Nanobody recognition of a polymerase nucleotidyl transferase domain

The target is a polymerase nucleotidyl transferase domain-containing protein from Candidatus Peregrinibacteria, possibly represented here by a single domain. The binder is a nanobody, numbered sequentially along its chain. Every structure and binding effect described is computed, and none is measured.

Target sequence: MSGMTLTKRNGIKIAREFKLAVSGAGLPVIGVYLFGSLAKGKVHRWSDVDIAVVYRPFGADRLSESRIIRKRRNRFDVPMDIVCLRAEDMKNDWLGIAREVKQNGIAV

Starting nanobody: EVQLVESGGGLVQAGGSLGLSCSASGLIFSDYSMGWYRQAPGKQREFVARILIIDIEVYADTVKGRFTISRDNAKNTVYLQMNSLKPEDTAVYYCSSRLGMGEEYWGQGTLVTVSS

Modelled complex:
Amino acid sequence: MSGMTLTKRNGIKIAREFKLAVSGAGLPVIGVYLFGSLAKGKVHRWSDVDIAVVYRPFGADRLSESRIIRKRRNRFDVPMDIVCLRAEDMKNDWLGIAREVKQNGIAV
Amino acid sequence: EVQLVESGGGLVQAGGSLGLSCSASGLIFSDYSMGWYRQAPGKQREFVARILIIDIEVYADTVKGRFTISRDNAKNTVYLQMNSLKPEDTAVYYCSSRLGMGEEYWGQGTLVTVSS
């Protein structure tokens, strides 16, 4: 990725395409959010695209569900950090990442 | 073996336009992201544009609005349309390709000279 710097607009488009990929796989996605430095407009050559996927439970546990959701990034050619949150996690005021997504995330 | 061959370089007057092509072989083209970089004499290679496999186009600020990247998967070819050229666009332009987050492959480059 030497020299390539993603913008907030690029991040939104990538997150939207990721939403299409997870929804197209039939996964029970409630929402997808761009968050982190790109959502804040802080452009860095080393920034990952930070994406939160909010979903309804569908597997044995959060780890197995997260693995399935994160696998959809395999076709993407930019660094991506995928945070997987069950719908109930978004109601947990003590979960810092859920708070971050609610405060600074951009719904796609 | 992956091979990338650029063409279309040449001499053009400032304000003019030029289209570059890059033909790729030895790969499943639709699986690769394709990019353009450039290197002026005495300077480091710099990013120009990249088209991701999901057709998201990313541009350097210095070329945004003037350059357009596109690809034709049927022809295994990526293009760079350069409009409103400036003398500072003078450089050797390199095609690049990458599978996922893997190793970058490079062509040998094509020279673009923009005269004032």

The site comprises the target's N-terminal segment, a helix bearing Asn10, Lys13, Ile14 and Glu17, and a loop from Arg75 to Pro79. The nanobody's CDR2 touches all of these, CDR1 and CDR3 meet the loop, and framework Phe47 rests on target Gly3 and Met4. Each candidate is built from the best design so far, called the reference, and compared with it.

The first candidate, S33L with I53H and V58H, scores below the reference. Binder Ser33 originally hydrogen-bonds to target Asp77, Ile53 lies against target Arg75, and Val58 covers target Met4 and Leu6. Leucine cannot make that bond, and the histidines add polarity, but no reliable complex emerges to distinguish these effects.

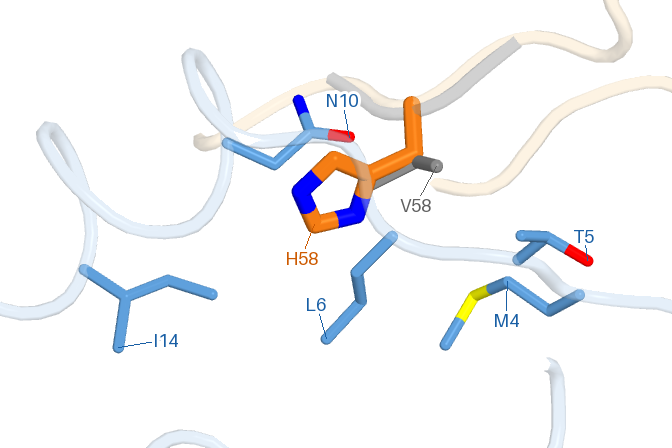
V58H is overlaid on the earlier pose, with the old side chain gray, the new one orange, and target Met4, Leu6 and Asn10 blue. Each close-up shows one of several predicted models, with close polar atoms joined by dashes; the description keeps to bonds found in a majority of the models.

I54F, in CDR2, scores far above the reference and is adopted. Like the isoleucine, the phenylalanine packs against target Glu17 and Phe76, and its broader aromatic face probably covers them better. Binder Ile53 gains contact with target Asp77, while Ser33 loses its hydrogen bond there.

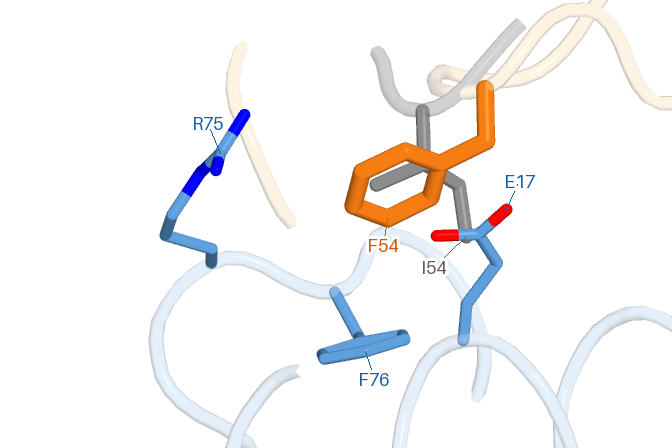
I54F is shown with target Glu17, Arg75 and Phe76.

Combining M34F, E57L and E103R gives a better predicted binder, which becomes the reference. Binder positions 34 and 103 have no lasting target contact before or after. At 57, a backbone hydrogen bond to target Asn10 fades to a light touch, while Ser33 regains its bond to Asp77. These shifts do not clearly explain the gain.

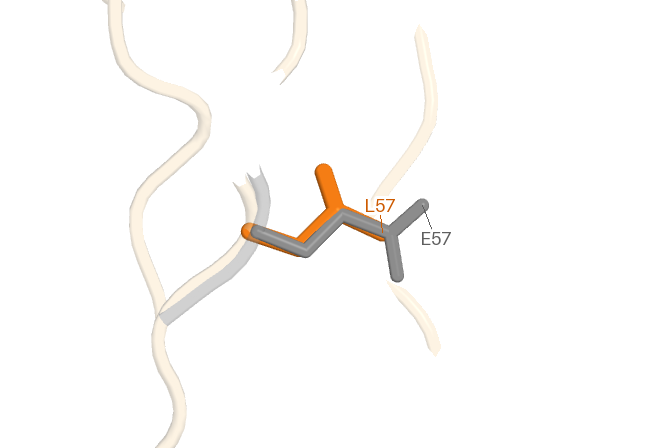
E57L appears with no target residue near enough to draw.

L52D, I53M and G100N together score far below the reference, with no dependable pose. Binder Leu52 had packed against target Met4, Asp77 and Val78, Ile53 had met Arg75 and Asp77, and Gly100 had skimmed the same loop. Added charge or crowding could be responsible.

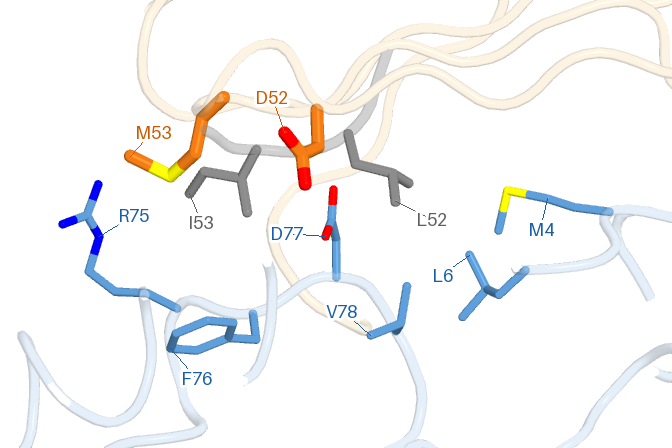
L52D and I53M are superimposed on the earlier pose near target Met4, Arg75, Asp77 and Val78.

With I53T, V58L and M101R, the nanobody is a much poorer predicted binder. Thr53 adds a hydrogen bond to target Asp77 but gives up Arg75. Leu58 reaches target Leu6 as well as Met4, while binder Leu52 loses Met4. Arg101 keeps methionine's contacts with Asp77, Val78 and Pro79, although its charge may suit the latter, nonpolar residues poorly.

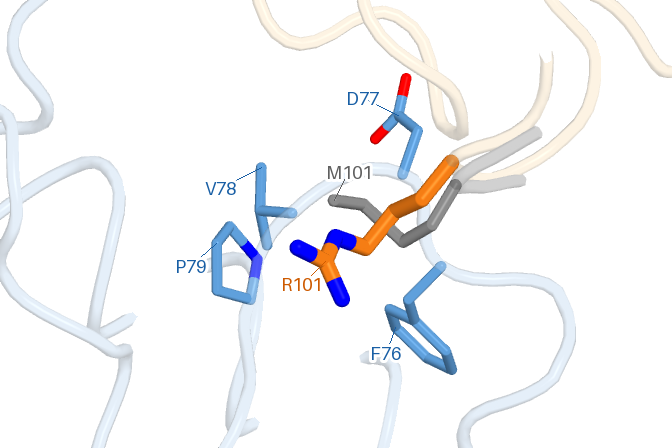
M101R is drawn beside target Asp77, Val78 and Pro79.

The pair L52D and L99R scores above the reference and is carried forward. Asp52 trades leucine's packing for a position near the like-charged target Asp77, and Arg99, replacing a leucine without steady contacts, approaches target Arg75. Both look repulsive. Elsewhere, framework Tyr37 gains a hydrogen bond to the backbone of target Ser2, and binder Ile56 loses contact with Asn10. The new bond may compensate, and Asp52 is evidently tolerable in this setting.

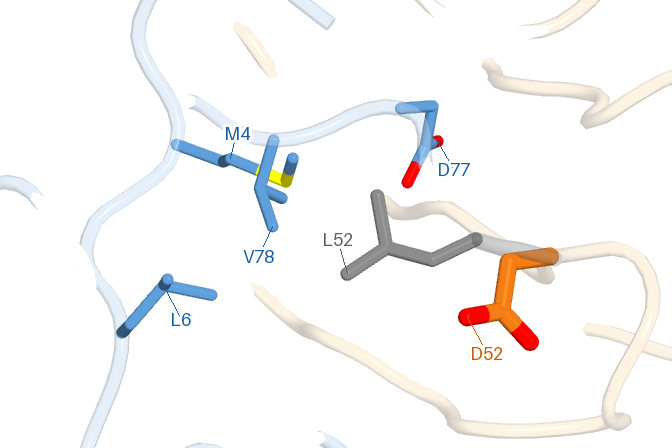
L52D is shown among target Met4, Leu6, Asp77 and Val78.

The reversions F34M, D52L and L57E yield a poorer predicted binder. Leu52 again packs against target Asp77 and Val78, and Ile53 gains a backbone bond to Asp77. However, position 34 loses its faint touch on target Met1, and 57 its backbone bond to Asn10. The Tyr37 bond also goes, as does a salt bridge from binder Arg50 to Asp77, so lost polar contacts may outweigh the recovered packing.

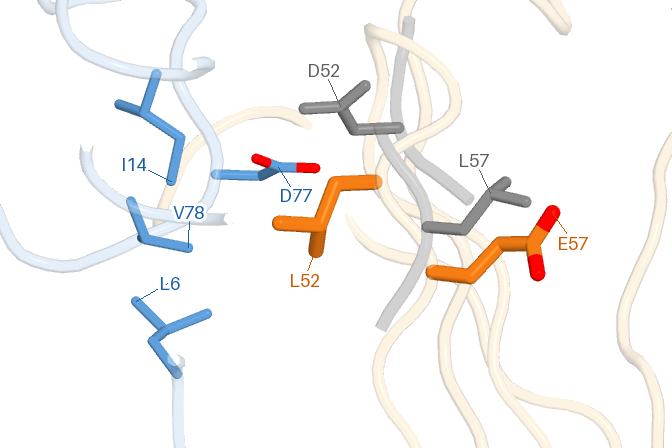
D52L and L57E appear with target Leu6, Ile14, Asp77 and Val78.

A candidate carrying G35A, D52N and L57D falls far below the reference. Asn52 removes the like-charge pairing but only grazes target Asp77, and Asp57 keeps the backbone bond to Asn10. Ala35 lacks glycine's slight contact with target Met1. Although binder Val58 gains Leu6, Tyr37 loses its hold on Met1 and Ser2, again suggesting that the target's N-terminus matters.

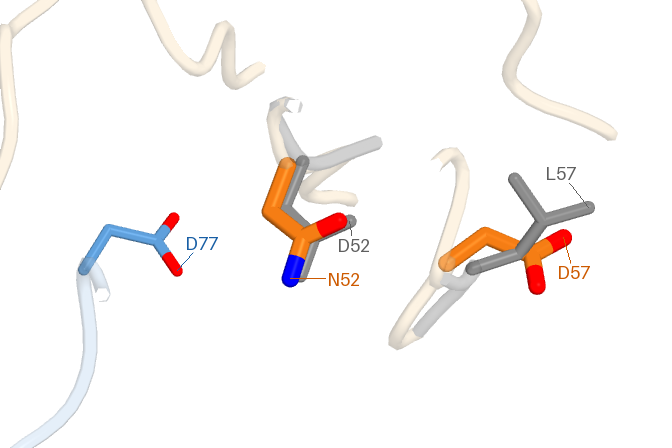
L57D and D52N are shown with target Asp77.

L57G with E104R makes a far poorer predicted binder, whose placement is uncertain. Glycine may loosen the backbone that bonded to target Asn10. Arginine reverses a charge that lay lightly against Met1 and Ser2, near the target's amino terminus.

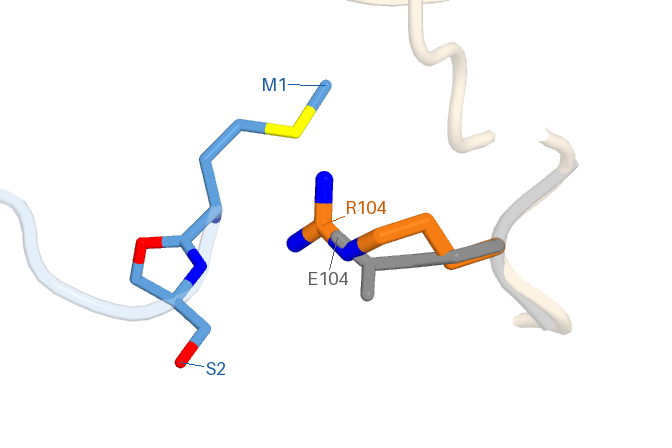
E104R is laid onto the earlier pose beside target Met1 and Ser2.

R50K and F54P together score far below the reference and leave no convincing complex. Binder Arg50 had both packed against target Met1 and Met4 and paired with Asp77, a double role that lysine may fill less well. Proline removes the aromatic ring from Glu17 and Phe76 and constrains the CDR2 backbone.

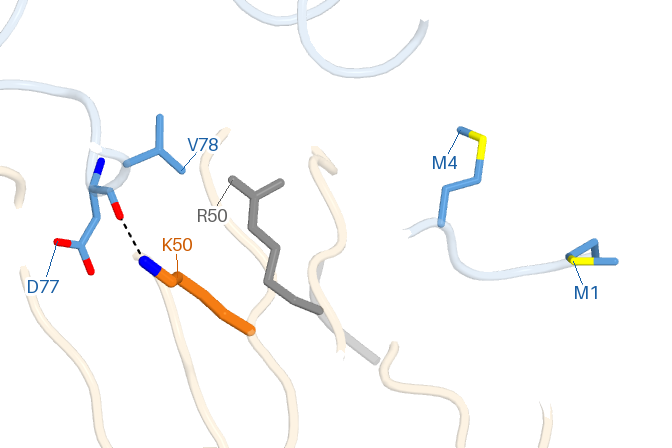
R50K is drawn with target Met1, Met4, Asp77 and Val78.

R98Y alone produces a much poorer predicted binder, without a trustworthy pose. In CDR3, Arg98 had lain against target Met1 and hydrogen-bonded to the backbone of Asp77. A rigid, neutral tyrosine probably cannot reproduce that reach and bonding.

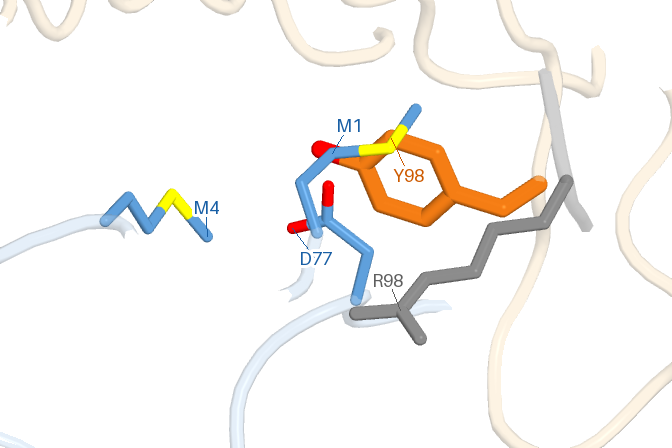
R98Y is superimposed on the earlier pose near target Met1, Met4 and Asp77.

The single mutation S33N scores far below the reference, and its docking is unresolved. Serine had packed and hydrogen-bonded against target Asp77. Asparagine can also donate hydrogen bonds, so its larger size or different geometry is the likelier problem.

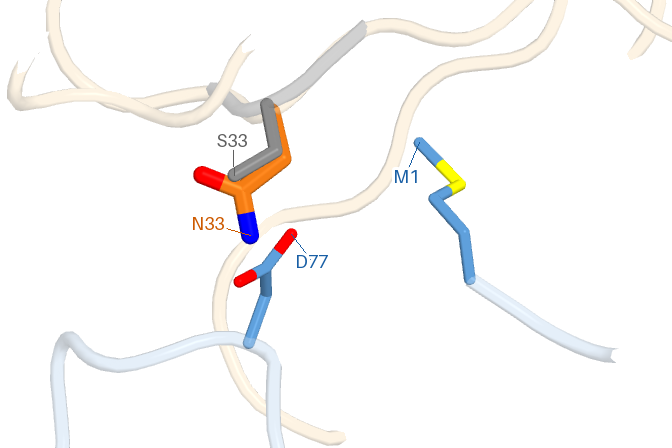
S33N is overlaid on the earlier pose with target Met1 and Asp77.

Pairing S33L with S97R gives a far poorer predicted binder with no settled pose. Leucine replaces the small hydroxyl beside target Asp77, and arginine adds bulk and charge where binder Ser97 just brushed Met1. Either could crowd the interface.

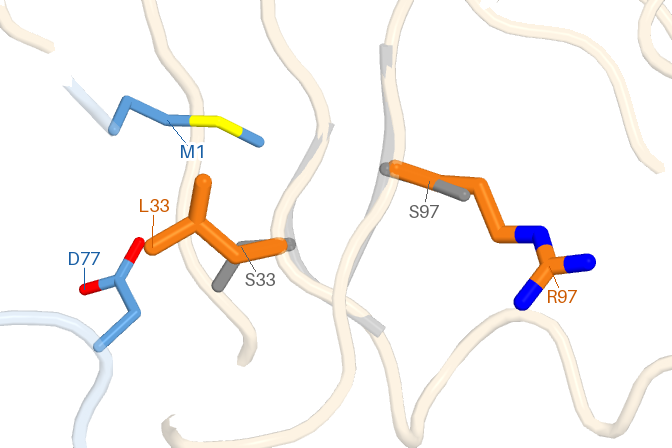
S33L and S97R are placed on the earlier pose beside target Met1 and Asp77.

I28T, D55G and E104P score above the reference, and all are retained. Binder positions 28 and 55 stay clear of the target, and Pro104 gives up glutamate's marginal contact with Met1 and Ser2. The contacts offer no explanation, though glycine and proline could alter the shapes of CDR2 and CDR3.

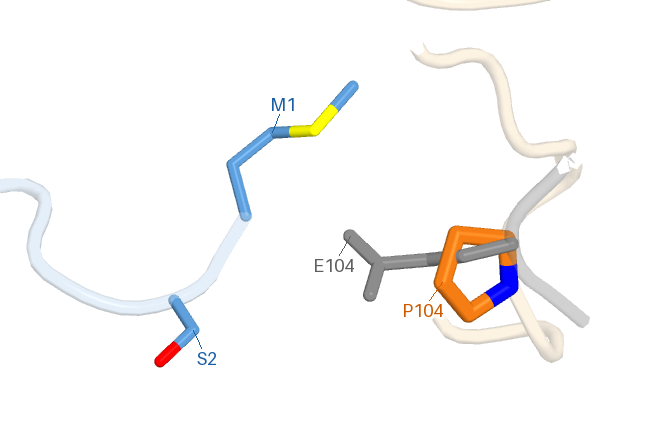
E104P is shown with target Met1 and Ser2.

Together, S33V, S97V and G100Y land far below the reference, with no credible pose. The valines remove hydroxyls beside target Asp77 and Met1. Tyrosine puts a large ring where glycine skirted the target from Asn74 to Asp77, plausibly causing a clash.

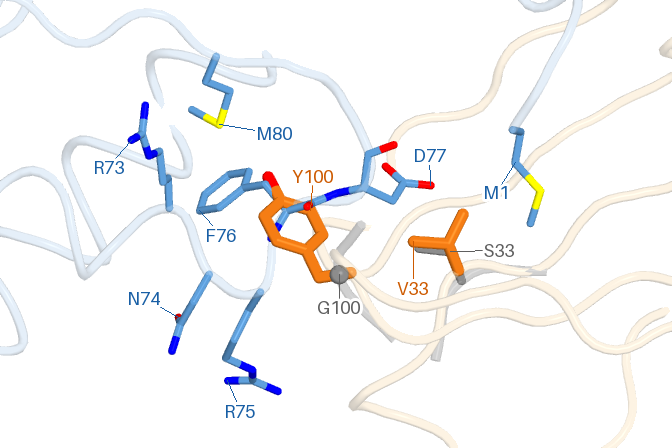
G100Y and S33V are overlaid on the earlier pose near target Met1 and Asn74 through Asp77.

The combination I53V, F54I and S97N is a much poorer predicted binder and cannot be placed reliably. Valine shortens the side chain against target Arg75, asparagine enlarges the one near Met1, and isoleucine removes the ring from Glu17 and Phe76. That reversal fits the earlier gain from I54F, but is not isolated here.

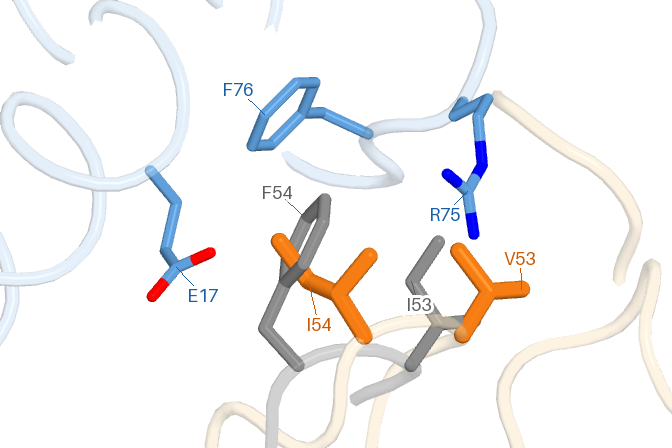
F54I and I53V appear with target Glu17, Arg75 and Phe76.

The best design overall carries I28T, M34F, L52D, I54F, D55G, E57L, L99R, E103R and E104P. It scores far above the starting nanobody and has a confidently predicted interface.

Final nanobody: EVQLVESGGGLVQAGGSLGLSCSASGLTFSDYSFGWYRQAPGKQREFVARIDIFGILVYADTVKGRFTISRDNAKNTVYLQMNSLKPEDTAVYYCSSRRGMGRPYWGQGTLVTVSS

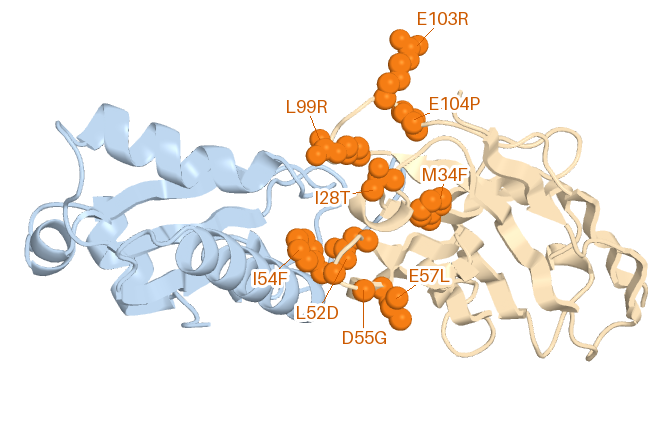
The final complex shows the target in pale blue, the binder in pale orange, and side chains that differ from the start as orange spheres.

The predictions most clearly favor a binder with aromatic Phe54 against target Glu17 and Phe76, small Ser33 beside Asp77, and Arg98 reaching Met1 and the Asp77 backbone. The best model also pairs binder Arg50 with Asp77 and Asp31 with Arg75, and holds the target's N-terminus with aromatic Tyr37 and Phe47. Nonpolar binder side chains at 53, 56, 58 and 101 cover, respectively, target Arg75, Lys13 and Ile14, Met4, and Val78 and Pro79. The predictions disfavor enlarging position 33 or placing tyrosine at 98. Less certainly, since these mutations occur only in combinations, they disfavor bulk at 97 and 100 and changes that loosen Tyr37 from the N-terminus.